The binder covers a patch built mostly from target helices, where an oily groove lined by leucine, isoleucine, alanine and phenylalanine side chains runs beside a rim carrying two arginines. The target is a type II toxin-antitoxin system VapC family toxin from Novosphingobium, and the binder is a nanobody. All structures here are modelled, and every shift in binding is a computed forecast, not a laboratory measurement.

Target sequence: MAILIDSSVWIDHFRSPIDAIAGQILAGDVRMHRFVIGELALGSLPDRARFLRFLHALPSIPPSDHEALLAFIGEAALDNKGVGFVDAHLLKACADHGLMLWTHDRRLAEQAERLGLLHTA

Starting binder sequence: QVQLQESGGGLVQAGGSLRLSCAVSGIIDDDDLNYWYRQAPGKQRELVAIIVTETLKLYADSAKGRFTISRDNTKNTVYLQMDNLKPEDTAVYYCNAHDDDGSYWGQGTQVTVSS

Here is the predicted structure of the unmutated complex.
Amino acid sequence: MAILIDSSVWIDHFRSPIDAIAGQILAGDVRMHRFVIGELALGSLPDRARFLRFLHALPSIPPSDHEALLAFIGEAALDNKGVGFVDAHLLKACADHGLMLWTHDRRLAEQAERLGLLHTA
Amino acid sequence: QVQLQESGGGLVQAGGSLRLSCAVSGIIDDDDLNYWYRQAPGKQRELVAIIVTETLKLYADSAKGRFTISRDNTKNTVYLQMDNLKPEDTAVYYCNAHDDDGSYWGQGTQVTVSS
């Protein structure tokens, strides 16, 4: 099952390396989203240029249409759950493309689990 | 323009260790990804290791646990430390750098592991 790794997992990896990330990449299971790259680019990145080049080389899921995202937010009851706009895009990307979401954000994980989209490492 | 030169190969008995070096020279982009490949006689070239960052390194199954890729930015050199070598590791080892302009290869260094 292909997985989408969110910014929180990448950030935790920089602080304490997570061996499972390399394993999933080598298995061909990792998908990227341009909004995750955007969130990471706003922070401090180790080996910034090499890391960003690597992320851009991963298979990528295009962002959803804005109105389709707003409809999904309503249909999935994502309002008032402590999840952000990028989080909603990631959940919809997982639902649309048959992906599981890998996140360390507790509130996002709760919504992913409720929707049947949570990757359990 | 990037130029790569491997060194450190040789003949070693099974169970031994070698450290391969890849000297990188020329115009070096800060986003170049660095790879080690190998090619045994009669076989296709295969990936051994990639270094993306010091905390993101990828190893082929045949190398995992025995080989370590590293980079010294002050010397512009990429290393492959190979421990517990096996006869199956016998191959020509190539370093590779990849950027927007293309892929750059060294000439290779022979590693021969005797039983």
């Amino acid at each position: 099952m292909a997985i989408l790794i969110d910014s929180s997992v990448w950030i935790d990896h920089f602080r304490s390396p997570i061996d499972a990330i390399a394993g999933q990449i080598l298995a061909g299971d990792v998908r990227m989203h341009r909004f995750v790259i955007g969130e990471l680019a706003l922070g401090s990145l180790p080996d910034r240029a090499r890391f960003l080049r690597f992320l851009h080389a991963l298979p990528s899921i295009p962002p959803s249409d804005h109105e389709a995202l707003l409809a999904f937010i309503g249909e999935a009851a994502l309002d008032n759950k402590g999840v952000g706009f990028v989080d909603a895009h990631l959940l919809k990307a997982c639902a649309d493309h048959g992906l599981m979401l890998w996140t360390h954000d507790r509130r996002l994980a709760e919504q992913a689990e409720r929707l049947g989209l949570l990757h359990t490492a | 323009q990037v130029q790569l030169q491997e060194s450190g190969g040789g003949l070693v008995q099974a169970g031994g260790s070698l450290r391969l070096s890849c000297a990188v020279s020329g115009i070096i982009d800060d986003d170049d990804l660095n790879y080690w490949y190998r090619q045994a006689p009669g076989k296709q070239r295969e990936l051994v290791a990639i270094i993306v960052t010091e905390t993101l390194k990828l190893y082929a199954d045949s190398a995992k646990g025995r080989f370590t890729i590293s980079r010294d930015n002050t010397k512009n050199t990429v290393y492959l430390q190979m421990d517990n070598l096996k006869p199956e590791d016998t191959a020509v080892y190539y370093c590779n750098a990849h950027d927007d302009d293309g892929s750059y290869w060294g000439q290779g260094t022979q590693v021969t592991v005797s039983s």

Numbering runs sequentially along each chain. In the starting model, the second binder loop (CDR2) supplies most of the oily contact: Leu58 reaches target Ala22, Ile25, Leu26 and Phe54, while Val52 and Leu56 lean on target Phe54. The first loop (CDR1) faces the arginines, with Asp31 forming a salt bridge to target Arg53. Asp100 in the third loop (CDR3) forms another. Framework Arg71 sits close to target Arg50, like charge near like.

### Variant 1: Asp32Tyr and Leu56Tyr

Asp32, in CDR1, gives target Arg50 a hydrogen bond from its backbone. Leu56, in CDR2, touches only target Phe54. The verdict on Asp32Tyr with Leu56Tyr is greatly improved predicted binding, and this variant becomes the incumbent. Tyr32 keeps the backbone bond. Tyr56 hydrogen-bonds to target His13 and packs against His13, Phe51 and Phe54. A likely reason is that tyrosine offers both an aromatic face and a polar group to this mixed surface, though the two mutations are not separated.

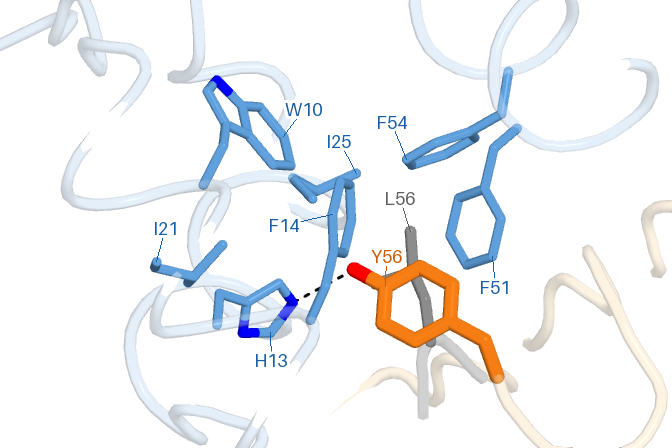
Leu56Tyr beside target His13, Phe51 and Phe54, with the old side chain in gray, the new one in orange and the target's residues in blue. These views use one predicted model apiece and draw its polar contacts as dashes; the text goes by what most predictions agree on, which may be fewer bonds.

### Variant 2: Tyr32His and Leu58Arg

Tyr32 holds target Arg50 through its backbone. Leu58, in CDR2, is buried against target Ala22, Ile25, Leu26 and Phe54. With Tyr32His and Leu58Arg, the overall complex seems far more loosely bound in the model, so the incumbent stays. The prediction gives no dependable placement, and new contacts cannot be read. A charged arginine is probably a poor substitute for leucine in so oily a pocket.

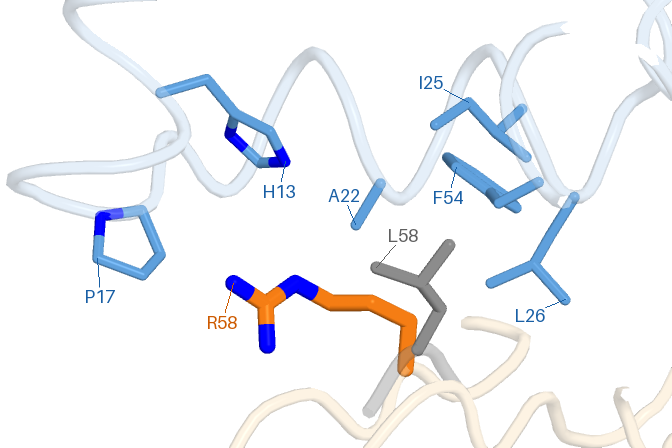
Leu58Arg near target Ala22, Ile25, Leu26 and Phe54.

### Variant 3: Asp31Ile and Val52Trp

Asp31, in CDR1, packs against target Ala49 and Arg50, and meets target Arg53 through both a backbone hydrogen bond and a salt bridge. Val52, in CDR2, packs against target Arg50, Phe51 and Phe54. Regarding the target, the Asp31Ile and Val52Trp variant is predicted to be a much worse binder than the incumbent, which remains in place. The modelled pose is too uncertain to show contacts. Isoleucine cannot form the salt bridge, and tryptophan is far bulkier than valine; either change may contribute.

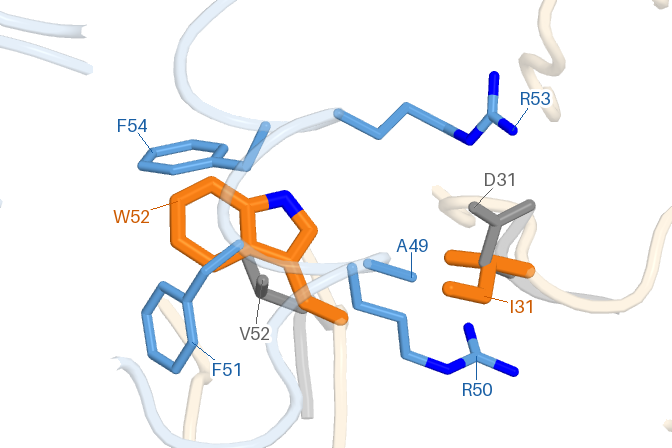
Val52Trp and Asp31Ile laid onto the earlier design's pose, near target Ala49, Arg50, Phe51, Arg53 and Phe54.

### Variant 4: Tyr56Phe and Leu58Phe

Tyr56 hydrogen-bonds to target His13 and packs against His13, Phe51 and Phe54. Leu58 fills the pocket of target Ala22, Ile25, Leu26 and Phe54. Provided Tyr56Phe and Leu58Phe are present, the binder's hold on the target is predicted to loosen, and the incumbent is kept. Phe56 retains the packing but not the hydrogen bond; Phe58 loses target Leu26. The missing polar contact and the altered pocket filling are both plausible causes.

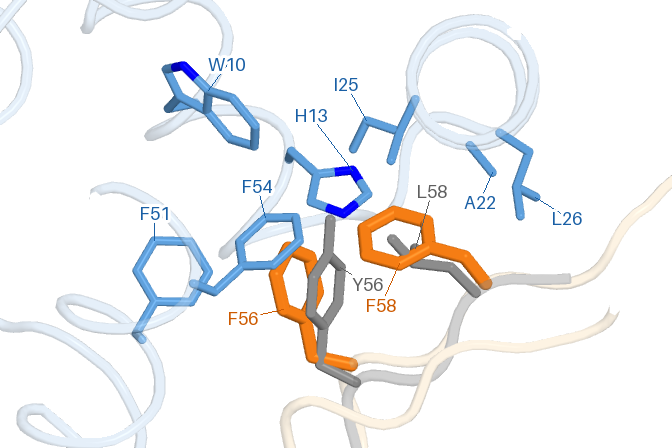
Leu58Phe and Tyr56Phe among target His13, Ala22, Ile25, Leu26, Phe51 and Phe54.

### Variant 5: Tyr56Phe and Tyr59Ser

Tyr56 makes the same contacts with target His13, Phe51 and Phe54. Tyr59, at the end of CDR2, only grazes target Leu26. In silico, the Tyr56Phe and Tyr59Ser variant's affinity declines relative to the incumbent, which stands. Phe56 again packs without the hydrogen bond, Ser59 still only grazes Leu26, and the unmutated Leu58 loses target Phe54. The loss of tyrosine's polar group at position 56 is a reasonable suspect, though Tyr59Ser may also contribute.

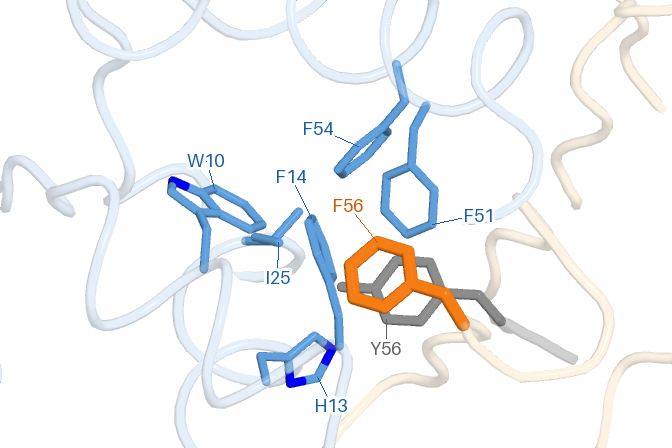
Tyr56Phe facing target His13, Phe51 and Phe54.

### Variant 6: Asp29Glu and Val52Ile

Asp29, in CDR1, forms a salt bridge with target Arg53. Val52 packs against target Arg50, Phe51 and Phe54. The verdict on Asp29Glu with Val52Ile is reduced predicted binding, and the incumbent stays. Both new residues keep the direct contacts of the old ones. Elsewhere, Asp31 no longer packs against target Arg50, nor Leu58 against target Leu26. The slightly larger side chains may disturb their neighbors, but the contacts do not settle the matter.

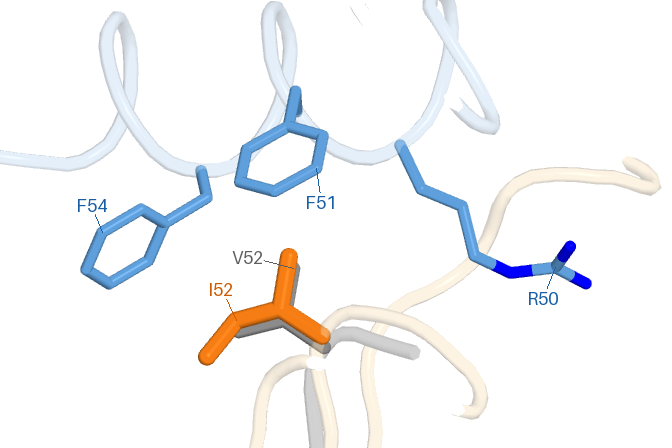
Val52Ile against target Arg50, Phe51 and Phe54.

### Variant 7: Thr53Asp and Tyr56Ser

Thr53, in CDR2, packs against target Asp47, Arg50 and Phe51. Tyr56 spans target His13, Phe51 and Phe54. With Thr53Asp and Tyr56Ser, the overall complex seems much more loosely bound by prediction, and the incumbent is retained. No trustworthy arrangement emerges from which to read contacts. Aspartate would bring negative charge towards target Asp47, and serine lacks the aromatic ring of tyrosine; both probably count against the pair.

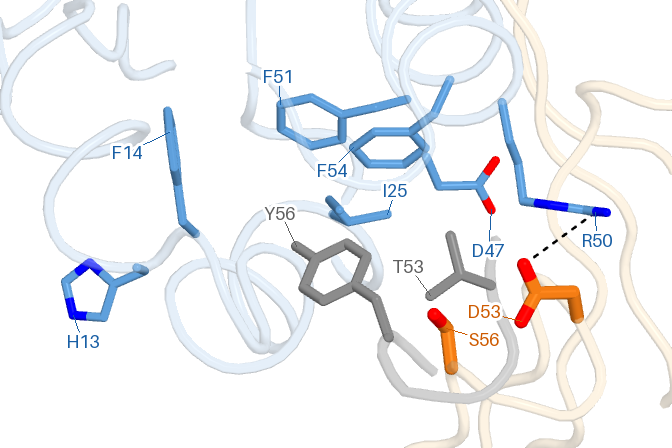
Tyr56Ser and Thr53Asp near target His13, Asp47, Arg50, Phe51 and Phe54.

### Variant 8: Leu33Glu and Tyr56Ile

Leu33, in CDR1, packs against target Arg53 and Phe54. Tyr56 keeps its hydrogen bond to target His13 and its aromatic neighbors. Regarding the target, the Leu33Glu and Tyr56Ile variant is predicted to be a far worse binder than the incumbent, which holds its place. The model is not sure enough of the pose to reveal new contacts. Glutamate's charge suits the arginine but not the phenylalanine, and isoleucine cannot hydrogen-bond through its side chain.

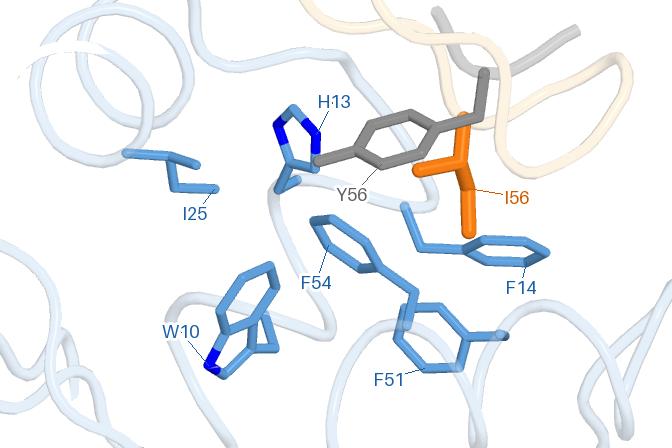
Tyr56Ile near target His13, Phe51 and Phe54.

### Variant 9: Tyr35Asn and Tyr56Leu

Tyr35, at the edge of CDR1, makes only slight contact with target Ala57. Tyr56 bonds to and packs against target His13, and packs against target Phe51 and Phe54. Provided Tyr35Asn and Tyr56Leu are present, the binder's predicted hold on the target loosens greatly, and the incumbent stays. Asn35 has no lasting target contact, and Leu56 keeps the two phenylalanines but loses His13. Several contacts appear elsewhere, including a backbone hydrogen bond from Thr55 to His13, without rescuing the prediction. Lost polarity and aromaticity at position 56 may explain part of the drop.

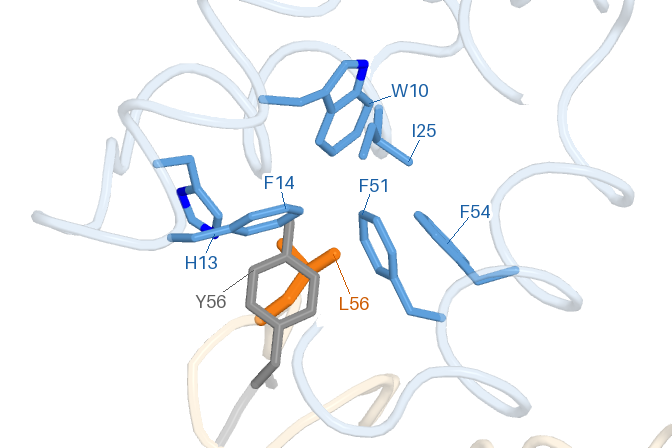
Tyr56Leu near target His13, Phe51 and Phe54.

### Variant 10: Ile50Gly and Thr53Leu

Ile50, in CDR2, packs against target Leu26. Thr53 packs against target Asp47, Arg50 and Phe51. In silico, the Ile50Gly and Thr53Leu variant's affinity declines sharply relative to the incumbent, which is kept. The computed pose is unreliable, leaving the new contacts unknown. Glycine removes an oily side chain, while leucine puts one near charged target residues; both are plausible drawbacks.

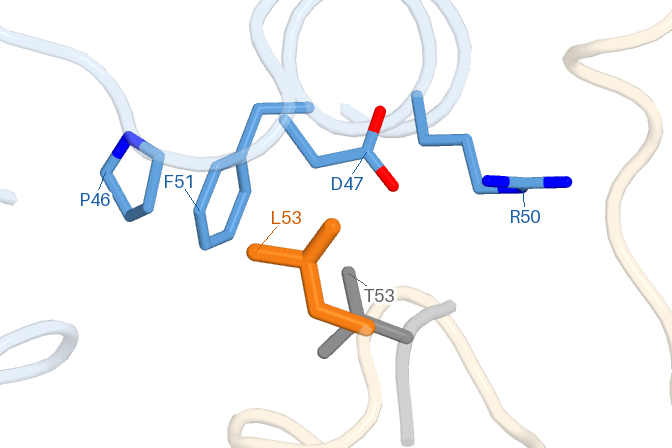
Thr53Leu near target Asp47, Arg50 and Phe51.

### Variant 11: Asp31Tyr and Tyr56Asp

Asp31 packs against target Ala49 and Arg50, and holds target Arg53 by a backbone hydrogen bond and a salt bridge. Tyr56 engages target His13, Phe51 and Phe54. The verdict on Asp31Tyr with Tyr56Asp is reduced predicted binding, so the incumbent stays. Tyr31 keeps everything but the salt bridge. Asp56 still hydrogen-bonds to His13 but loses target Phe54. Replacing an aromatic ring with a small charged group beside phenylalanines is a likely cost.

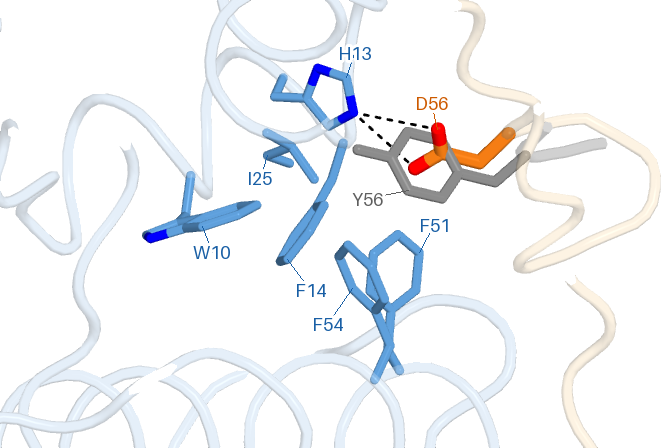
Tyr56Asp near target His13, Phe51 and Phe54.

### Variant 12: Leu33Gln and Tyr56Phe

Leu33 packs against target Arg53 and Phe54, and Tyr56 covers target His13, Phe51 and Phe54. With Leu33Gln and Tyr56Phe, the overall complex seems far more loosely bound in the prediction, and the incumbent remains. The Gln33 side chain hydrogen-bonds to the backbone of target Arg50 but loses Phe54. Phe56 adds packing on target Trp10 and Phe14, yet lacks the bond to His13. Polar glutamine is probably less suited than leucine to the space beside Phe54.

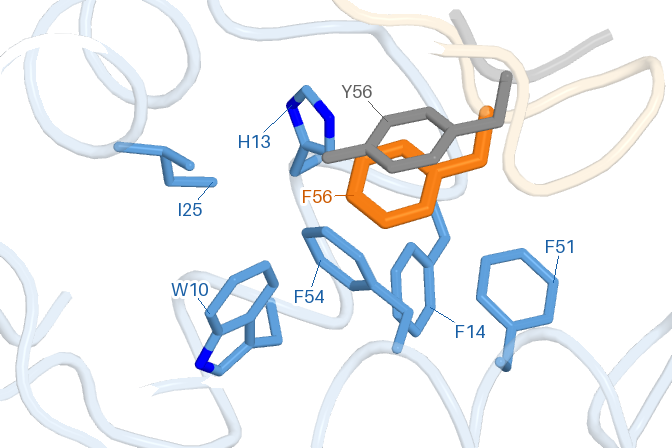
Tyr56Phe among target Trp10, His13, Phe14, Phe51 and Phe54.

### Variant 13: Ile50Asp and Tyr59Ile

Ile50 packs against target Leu26, which Tyr59 only brushes. Regarding the target, the Ile50Asp and Tyr59Ile variant is predicted to be a worse binder than the incumbent, which stays. Asp50 has only faint contact with target Leu26 and Phe54, and Ile59 still just brushes Leu26. A charged side chain is likely unwelcome against these oily residues.

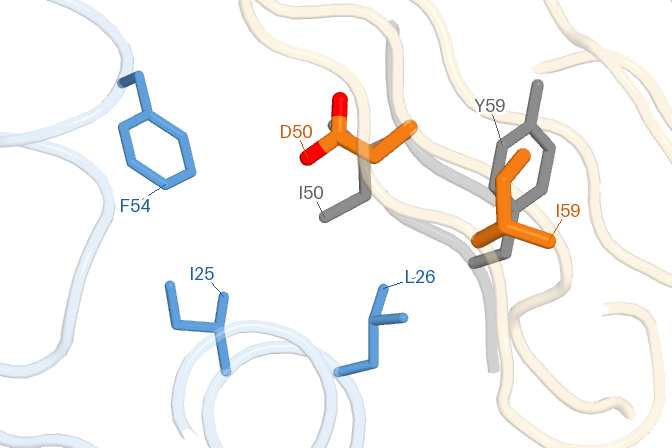
Ile50Asp and Tyr59Ile near target Leu26 and Phe54.

### Variant 14: Leu33Val and Asp99Tyr

Leu33 packs against target Arg53 and Phe54. Asp99, in CDR3, has only marginal contact with target Arg53. Provided Leu33Val and Asp99Tyr are present, the binder's hold on the target is predicted to tighten, and this variant becomes the incumbent. Val33 packs against target Arg50, while Tyr99 still scarcely meets Arg53. Ile50 gains target Phe54 and His98 gains target Ala57, but the salt bridges from Asp29 and Asp31 to Arg53 disappear. The extra oily packing may outweigh them; neither mutation can be credited alone.

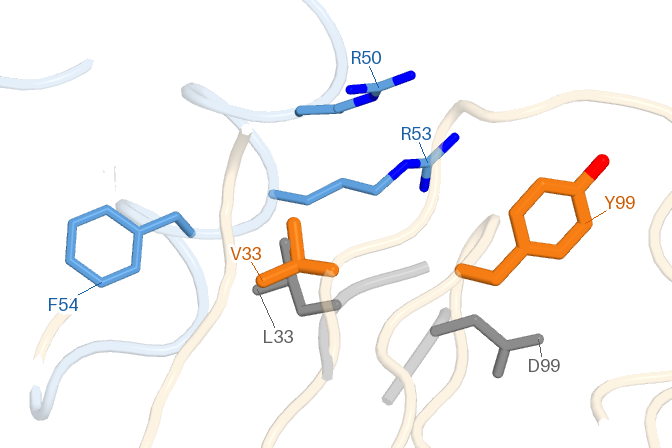
Leu33Val and Asp99Tyr near target Arg50, Arg53 and Phe54.

### Variant 15: Asp30Gln and Tyr99Asp

Asp30, in CDR1, hydrogen-bonds to target Arg50 through its backbone. Tyr99 lies at the margin of target Arg53. In silico, the Asp30Gln and Tyr99Asp variant's affinity is about on par with the incumbent, which is retained. Gln30 keeps the backbone bond, and Asp99 packs against Arg53. Salt bridges return from Asp29 to Arg53 and from Asp31 to Arg50, while Ile50 loses target Phe54. These gains and losses may roughly cancel.

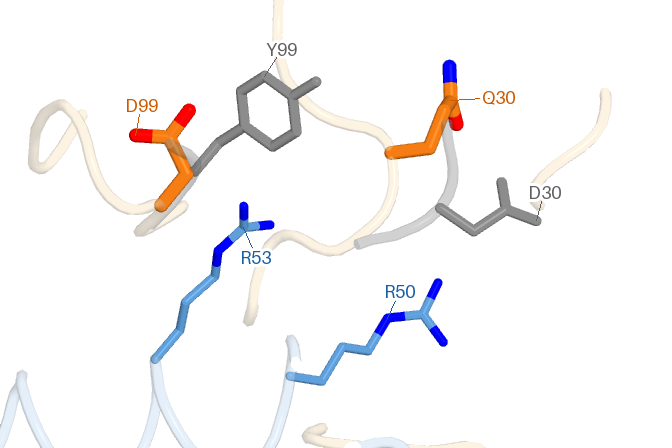
Asp30Gln and Tyr99Asp near target Arg50 and Arg53.

### Variant 16: Tyr35Ile and Ile50Val

Tyr35 lightly touches target Phe54 and Ala57. Ile50 packs against target Leu26 and Phe54. The verdict on Tyr35Ile with Ile50Val is severely reduced predicted binding, and the incumbent stays. Ile35 has no stable target contact, and Val50 keeps Phe54 but loses Leu26. Valine's smaller size may account for that loss, but the contacts alone do not explain so large a drop.

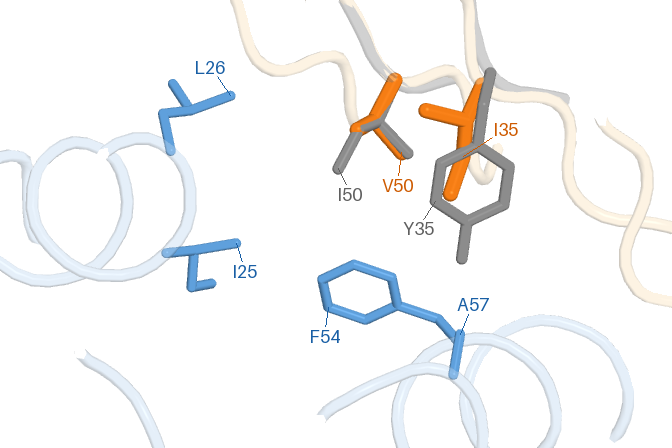
Ile50Val and Tyr35Ile near target Leu26, Phe54 and Ala57.

### Variant 17: Tyr56Arg and Leu58Val

Tyr56 bonds to target His13 and packs against it, Phe51 and Phe54. Leu58 occupies the pocket of target Ala22, Ile25, Leu26 and Phe54. With Tyr56Arg and Leu58Val, the overall complex seems far more loosely bound by prediction, and the incumbent stands. No firm pose is available for reading contacts. Arginine loses tyrosine's neutral aromatic character, and valine is smaller than the leucine it replaces; both may hurt.

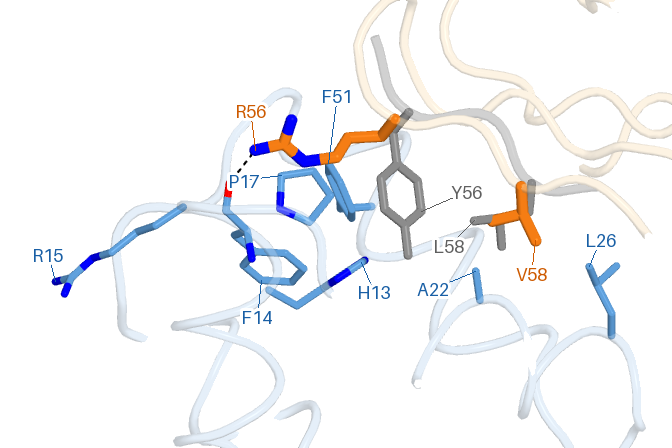
Tyr56Arg and Leu58Val near target His13, Ala22, Leu26 and Phe51.

### Final design

The overall best is variant 14, which carries Asp32Tyr, Leu33Val, Leu56Tyr and Asp99Tyr. Its binding is predicted to be far better than the starting design's, with moderate confidence in the modelled interface.

Final binder sequence: QVQLQESGGGLVQAGGSLRLSCAVSGIIDDDYVNYWYRQAPGKQRELVAIIVTETYKLYADSAKGRFTISRDNTKNTVYLQMDNLKPEDTAVYYCNAHYDDGSYWGQGTQVTVSS

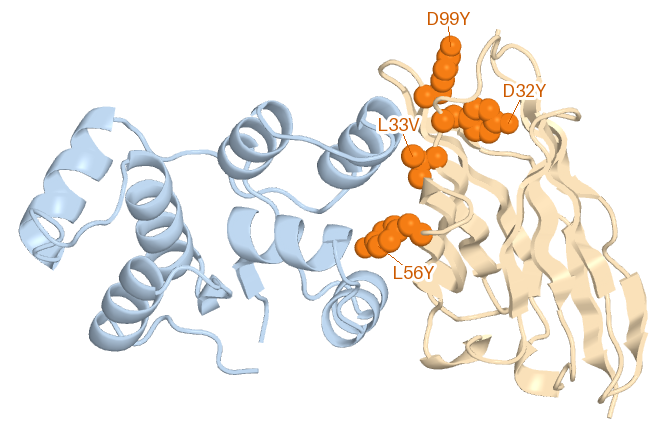
The whole final complex, with the target in pale blue, the binder in pale orange and the side chains that differ from the start as orange spheres.

### What this target wants from a binder

The predictions favor a CDR2 that is oily at its core and aromatic with a polar group at its edge. Position 56 favors tyrosine, which meets target His13, Phe51 and Phe54; every replacement tried there scores worse, though always alongside another mutation. Position 58 favors leucine against target Ala22, Ile25, Leu26 and Phe54, and position 50 favors isoleucine. Charge is best avoided at both, and changes of size also fare poorly. Val52 and Thr53 are likewise best left alone.

In CDR1, position 33 favors a modest oily side chain: valine appears in the best design, while variants with glutamate or glutamine fall far behind. Acidic residues near target Arg50 and Arg53 suit their charge, but the best design lacks the earlier salt bridges to Arg53, so these look helpful rather than essential. Position 99 seems tolerant of tyrosine or aspartate. Tyr35 deserves caution: it hardly meets the target, yet both variants that change it are much worse. Because all mutations come in pairs, these remain preferences, not proven rules.